Antibody design against cingulin, one replacement at a time

The target is cingulin from Streptococcus sanguinis: MLDRKERQKLDDAHDLRLKQFFRAEVILDSRMEEFEQHSHGLMEKVMEAFRAVPDASASPYLYKLEENLHDYRKEYNGMIDDILEQRYHENRSYYQKLDEK

The starting binder is an antibody Fv, numbered sequentially along each chain: VH: EVQLEQSGAELMKPGASVKISCKATGYDSKFRYMEWIKQRPGHSLEWIGEIGPAFGFAYYNEKVKGKVTFTADASSNTAYMQLSSLTSEDSAVYYCARSRGGLAYWGQGTTLTVSS VL: DIELTQSPATLSVTPGDSVSLSCRASQSVENRLHWYQQKSHESPRLLIKYATQSVSGIPSRFSGSGSGTDFTLSINSVETEDFGVYFCQQDKSITETFGGGTKLDIK

All structures and binding effects described here are predicted by computation, and none has been measured.

Is serine in place of light Lys92 an upgrade over the starting design for predicted binding? No, it's a large downgrade. This CDR-L3 lysine forms a salt bridge with target Asp71, though it also lies near the like charge of target Lys64. With serine, the antibody cannot be placed reliably on the target, which suggests that the bridge is worth more than the repulsion costs. The starting design remains the template, the best design so far and the one that receives the next replacement.

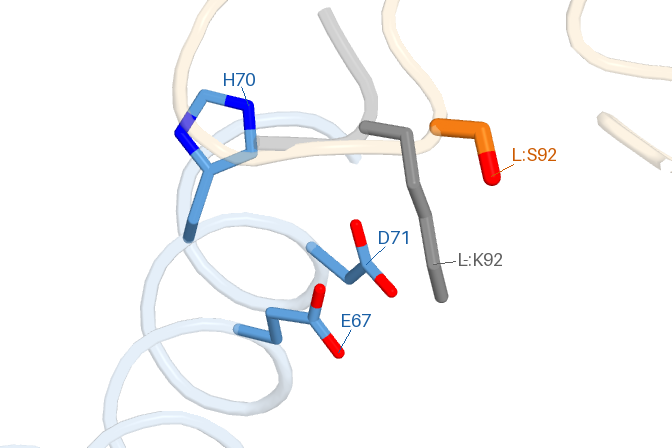
Serine (orange) in place of light Lys92 (gray), with target Glu67, His70 and Asp71 in blue. In every panel, a dashed line is a polar contact in that particular model; the discussion ignores those that don't recur across predictions.

Does glutamate in place of light Gln53 reduce predicted binding to the target? No, it increases it. Neither side chain keeps a steady contact with the target from this CDR-L2 position, so the contacts do not explain the gain. This design becomes the template, and light Glu53 is carried forward.

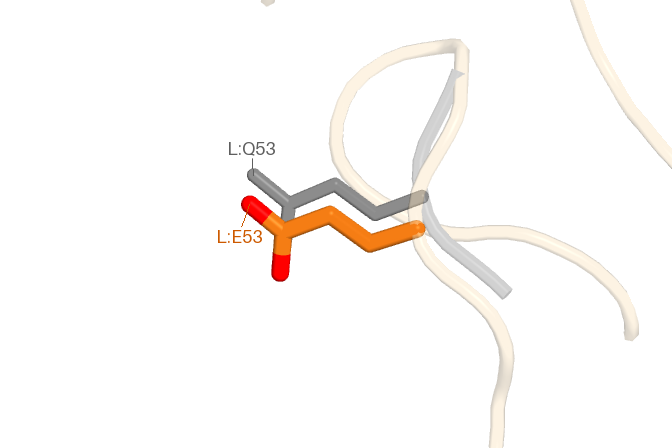
Glutamate in place of light Gln53, with no target residue near enough to show.

Is modelled binding lower or higher with asparagine in place of heavy Ser99? Lower. The serine, in CDR-H3, rests against target Lys74, and asparagine trades that contact for a backbone hydrogen bond with target Asn77. Elsewhere, heavy Glu50 and Tyr59 reach target His70, but heavy Tyr33 leaves target Arg73 and Tyr76, and heavy Phe55 leaves target Glu33. The lost packing may outweigh the gains, and the template keeps its serine.

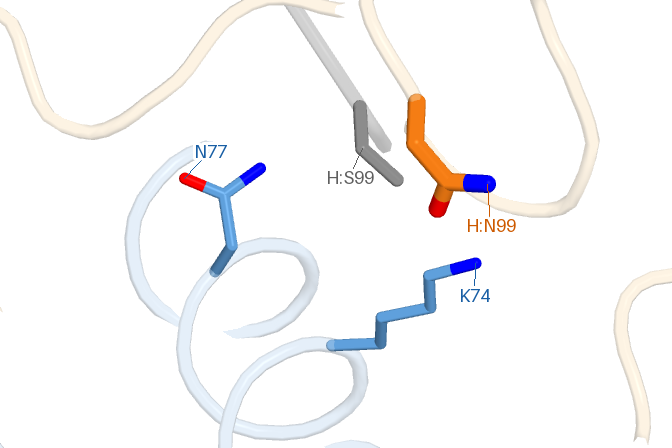
Asparagine in place of heavy Ser99, beside target Lys74 and Asn77.

Is glycine in place of heavy Phe55 an upgrade over the template? No, it's a steep downgrade in predicted binding. In CDR-H2, the phenylalanine ring lies against target Met32, Glu33, Glu36 and Tyr76. Glycine has no side chain to cover that surface and makes no lasting contact. Although a few contacts form elsewhere, the salt bridge from heavy Lys30 to target Asp29 also goes, so the ring may help to seat the neighbouring loop.

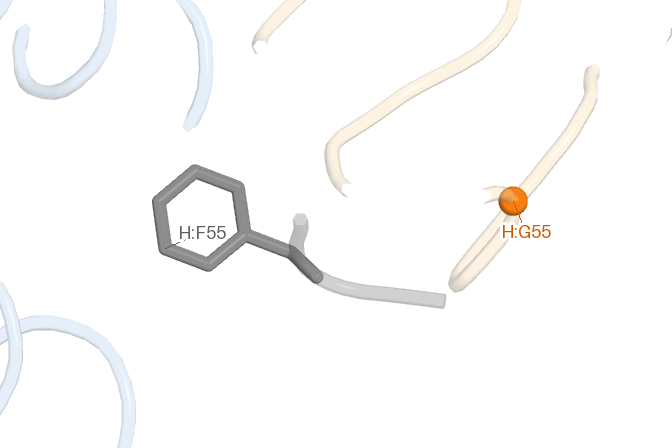
Glycine in place of heavy Phe55, with the old binder laid onto the new pose and no target residue near enough to show.

Does histidine in place of heavy Tyr27 reduce computed binding? Yes, it does. This CDR-H1 tyrosine leans on target Leu84, Glu85 and Tyr88. Histidine keeps the leucine and tyrosine contacts and adds a backbone hydrogen bond with target Arg87, but loses the glutamate. A smaller, more polar ring probably covers this stretch of helix less well.

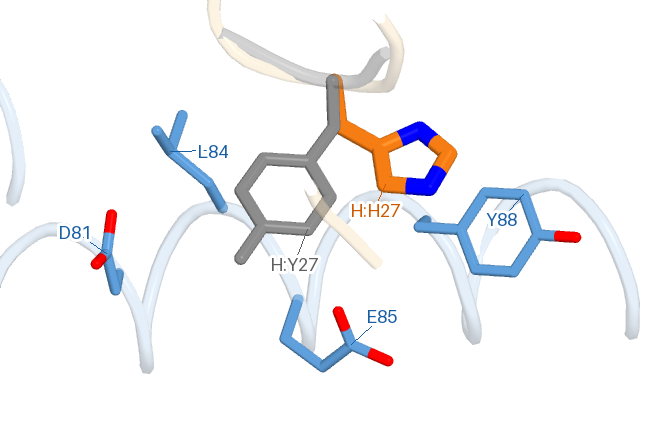
Histidine in place of heavy Tyr27, with target Asp81, Leu84, Glu85 and Tyr88.

With glutamine in place of heavy Lys30, is binding expected to be lower or higher? Lower. The lysine, also in CDR-H1, forms a salt bridge with target Asp29, whereas glutamine finds no steady partner. Glutamine can donate hydrogen bonds but is neutral, so the positive charge seems to be what counts here.

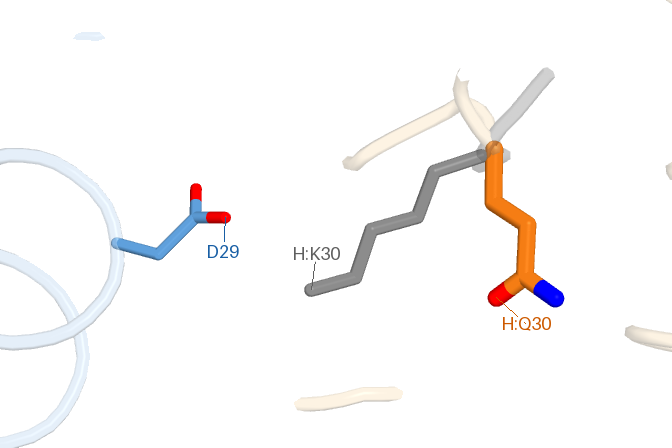
Glutamine in place of heavy Lys30, near target Asp29.

Is phenylalanine in place of heavy Tyr105 an upgrade for modelled binding? No, it's a downgrade. The replacement removes only a hydroxyl group from this CDR-H3 residue, and both rings merely graze target Asp81. The contacts offer no clear reason for the loss.

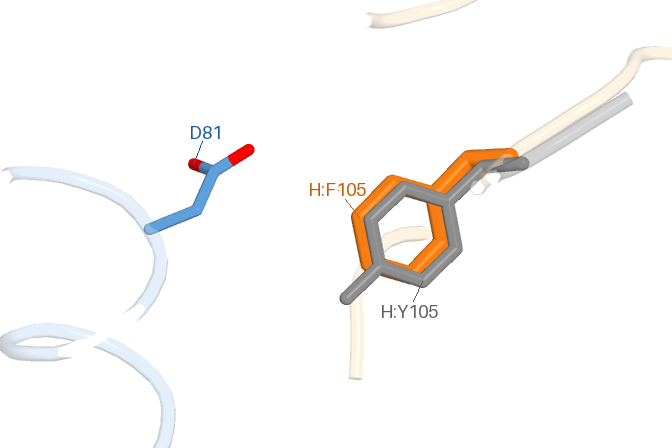
Phenylalanine in place of heavy Tyr105, near target Asp81.

Does serine in place of heavy Asp28 reduce predicted binding? Yes, sharply. The CDR-H1 aspartate touches target Leu84 and sits close to target Asp81, so removing its charge might seem to relieve a repulsion. Yet the serine design has no dependable pose. The aspartate may help shape its loop, but its contacts alone do not account for so large a drop.

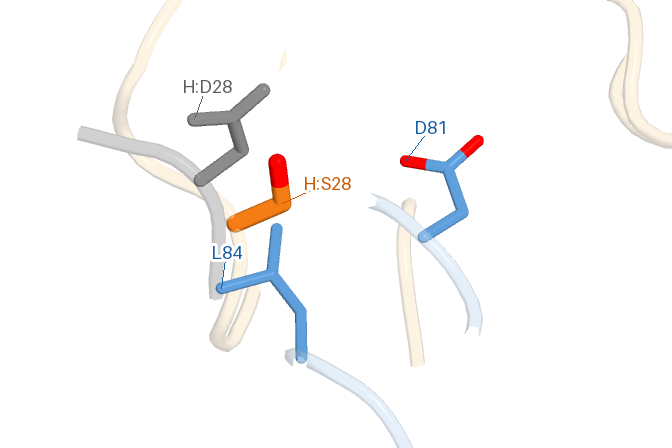
Serine in place of heavy Asp28, with target Asp81 and Leu84.

Is computed binding lower or higher with histidine in place of heavy Phe55? Much lower, and the antibody's position becomes uncertain. Histidine keeps a flat aromatic ring, but a smaller and more polar one. It is probably a poor substitute against target Met32, Tyr76 and the carbon portions of the nearby glutamates.

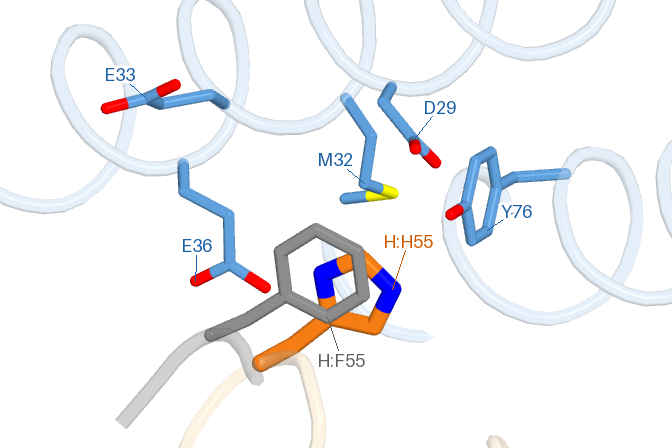
Histidine in place of heavy Phe55, with target Asp29, Met32, Glu33, Glu36 and Tyr76.

Is methionine in place of heavy Phe55 an upgrade over the template? No, it's a major downgrade in expected binding, with no trustworthy pose from which to read new contacts. Methionine is hydrophobic and similar in size to phenylalanine, but it is a flexible chain. Hydrophobicity alone appears insufficient for the patch around target Met32 and Tyr76.

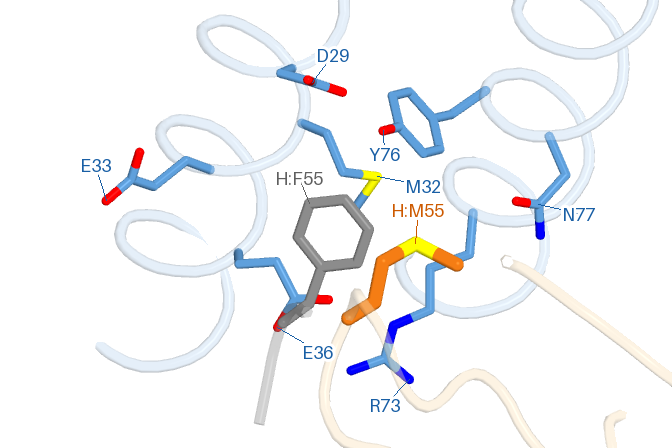
Methionine in place of heavy Phe55, among target residues including Met32, Glu33, Glu36, Arg73 and Tyr76.

Does proline in place of heavy Phe55 reduce modelled binding? Yes, by a wide margin, and again the complex cannot be modelled with confidence. Proline's small ring closes onto its own backbone, so it is unlikely to span the surface that phenylalanine covers. It may also restrict the shape of CDR-H2.

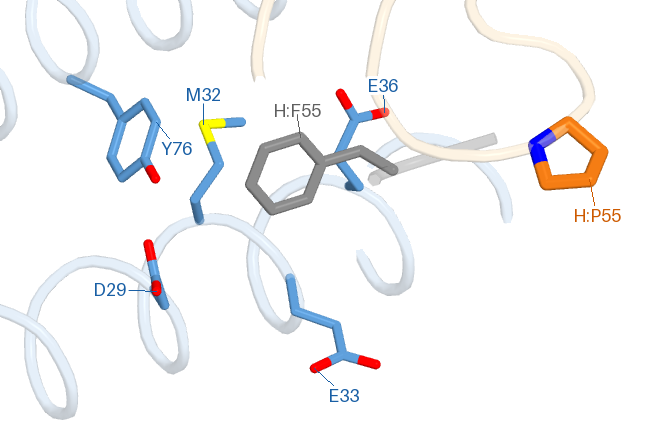
Proline in place of heavy Phe55, laid onto the template's pose beside target Asp29, Met32, Glu33, Glu36 and Tyr76.

With serine in place of light Arg32, is predicted binding lower or higher? Far lower. This CDR-L1 arginine forms a salt bridge with target Asp71 and lies along target Lys74. Serine offers neither the charge nor the reach, and no reliable pose emerges. Together with the result at light Lys92, this points to target Asp71 as an anchor for the template.

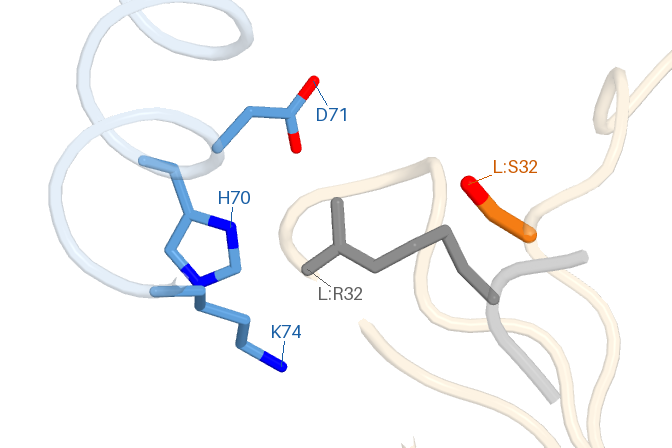
Serine in place of light Arg32, with target His70, Asp71 and Lys74.

Is isoleucine in place of heavy Phe55 an upgrade for computed binding? No, it's a downgrade, though milder than the other replacements here. Isoleucine holds none of the ring's contacts. Heavy Arg32 also leaves target Tyr76, while target Arg73 loses heavy Phe57 and gains a salt bridge with heavy Glu50. That bridge may soften the loss, but the template keeps its phenylalanine.

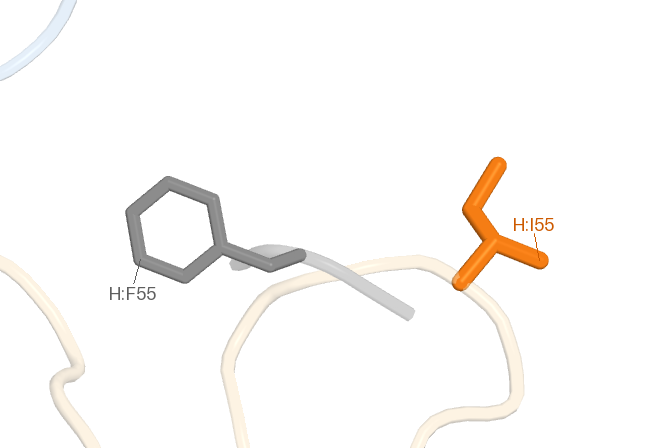
Isoleucine in place of heavy Phe55, with the old binder laid onto the new pose and no target residue close enough to draw.

Does tyrosine in place of light Arg32 reduce expected binding? Yes, greatly, and the design has no convincing placement on the target. Tyrosine has the bulk that serine lacks and could in principle lie against target Lys74, but it cannot form a salt bridge with target Asp71. Since small and large neutral residues both fare badly, charge is the likelier requirement.

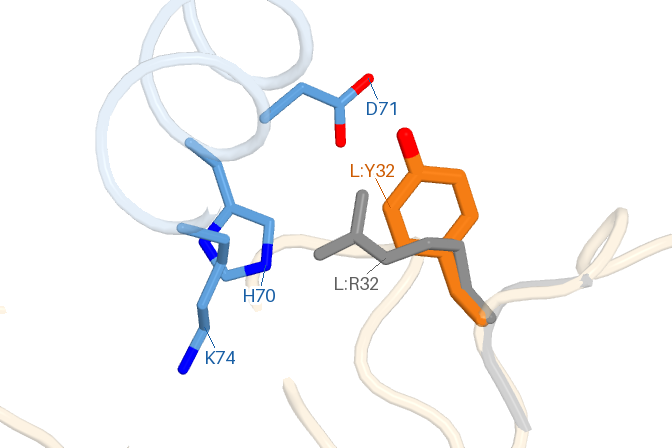
Tyrosine in place of light Arg32, laid onto the template's pose beside target His70, Asp71 and Lys74.

Is modelled binding lower or higher with glutamate in place of heavy Ser99? Higher. Glutamate keeps the serine's contact with target Lys74 and adds a salt bridge to it, while also touching and hydrogen bonding to target Asn77. Heavy Tyr33 moves from target Arg73 and Tyr76 to Asp81, heavy Phe55 loses target Glu36, and heavy Glu1 nears the like charge of target Glu85. Asparagine also reaches target Asn77 without improving the design, so pairing with the lysine is the probable source of the gain. This design becomes the template, carrying heavy Glu99 and light Glu53.

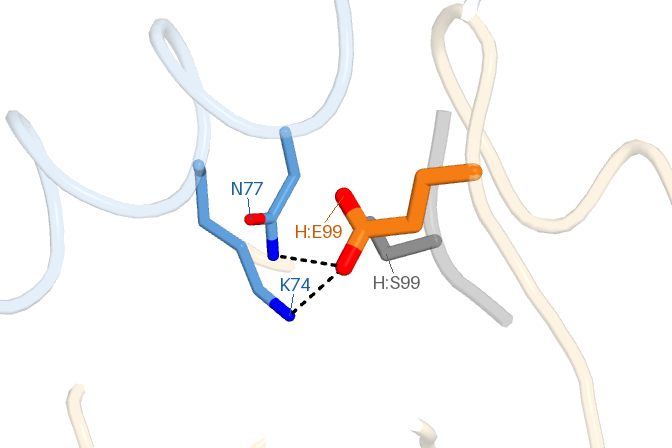
Glutamate in place of heavy Ser99, beside target Lys74 and Asn77.

Is phenylalanine in place of heavy Ala54 an upgrade over this template? Yes, it's an upgrade in predicted binding. The CDR-H2 alanine has no steady contact, whereas the new ring settles against target Asp29, Met32 and Glu33, and the antibody shifts on the target. Heavy Lys30 gains a salt bridge with target Glu25, heavy Tyr33 meets target Glu36 and Arg73, and heavy Glu1 moves away from target Glu85. In exchange, heavy Tyr27 loses target Leu84 and heavy Arg32 loses its bridge to target Asp29. The benefit may come from both the added ring and the rearrangement, and the replacement is kept.

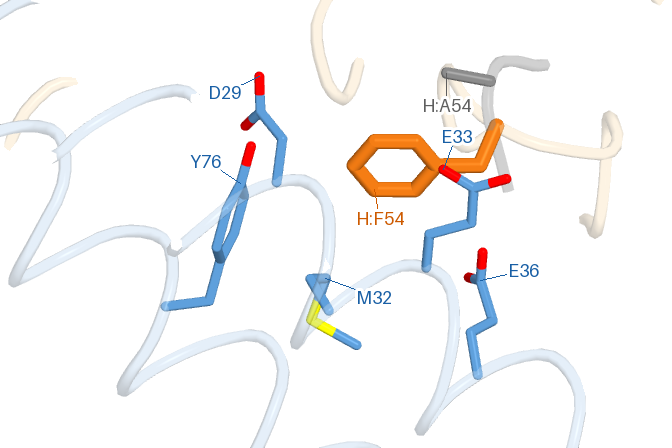
Phenylalanine in place of heavy Ala54, with the old binder laid onto the new pose beside target Asp29, Met32, Glu33, Glu36 and Tyr76.

The best design overall combines light Glu53, heavy Glu99 and heavy Phe54. It is predicted to bind far better than the starting design, and its interface is modelled with confidence.

Its sequence is: VH: EVQLEQSGAELMKPGASVKISCKATGYDSKFRYMEWIKQRPGHSLEWIGEIGPFFGFAYYNEKVKGKVTFTADASSNTAYMQLSSLTSEDSAVYYCARERGGLAYWGQGTTLTVSS VL: DIELTQSPATLSVTPGDSVSLSCRASQSVENRLHWYQQKSHESPRLLIKYATESVSGIPSRFSGSGSGTDFTLSINSVETEDFGVYFCQQDKSITETFGGGTKLDIK

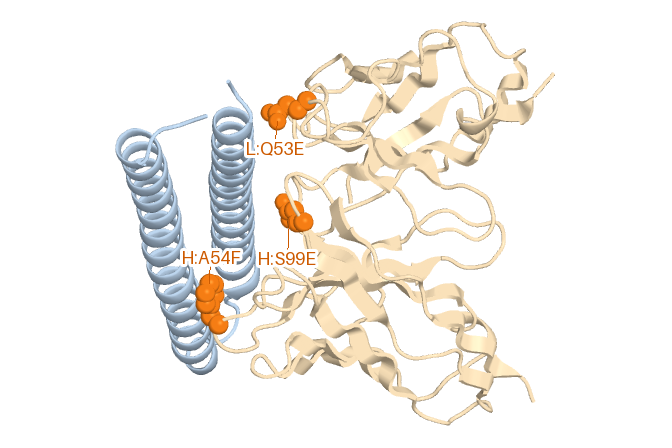
The whole final complex, with the target in pale blue, the binder in pale orange and the side chains that differ from the start as orange spheres.

What, then, does this target want from a binder? The predictions favor large aromatic side chains in CDR-H2, set against the target's helical surface from Asp29 to His40. In the final pose, heavy Phe54 covers target Met32, heavy Phe55 moves along to target Glu33 and Gln37, and heavy Phe57 and Tyr59 meet target Glu36 and His40. From CDR-H1, heavy Tyr33 adds a ring against target Met32, Arg73 and Tyr76.

Around those rings, the predictions favor complementary charges. Basic heavy Lys30 and Arg32 face the target's acidic patch at Glu25 and Asp29, while heavy Arg100 and light Lys49 pair with target Asp81 and Glu85. Acidic heavy Glu50, heavy Glu99 and light Glu96 surround target Lys74, and the CDR-L3 backbone hydrogen bonds with target His70. Of these positions, only heavy 30 and 99 are tested by replacement. Glutamate is also favored at light 53, for no evident structural reason.

The predictions argue against smaller, more polar or non-aromatic residues at heavy 55, neutral residues at heavy 30, light 32 and light 92, and asparagine at heavy 99. They also favor keeping heavy Tyr27, Asp28 and Tyr105, although all these comparisons precede the final shift in pose. A faint contact or a nearby like charge is not enough to show that a residue can be spared.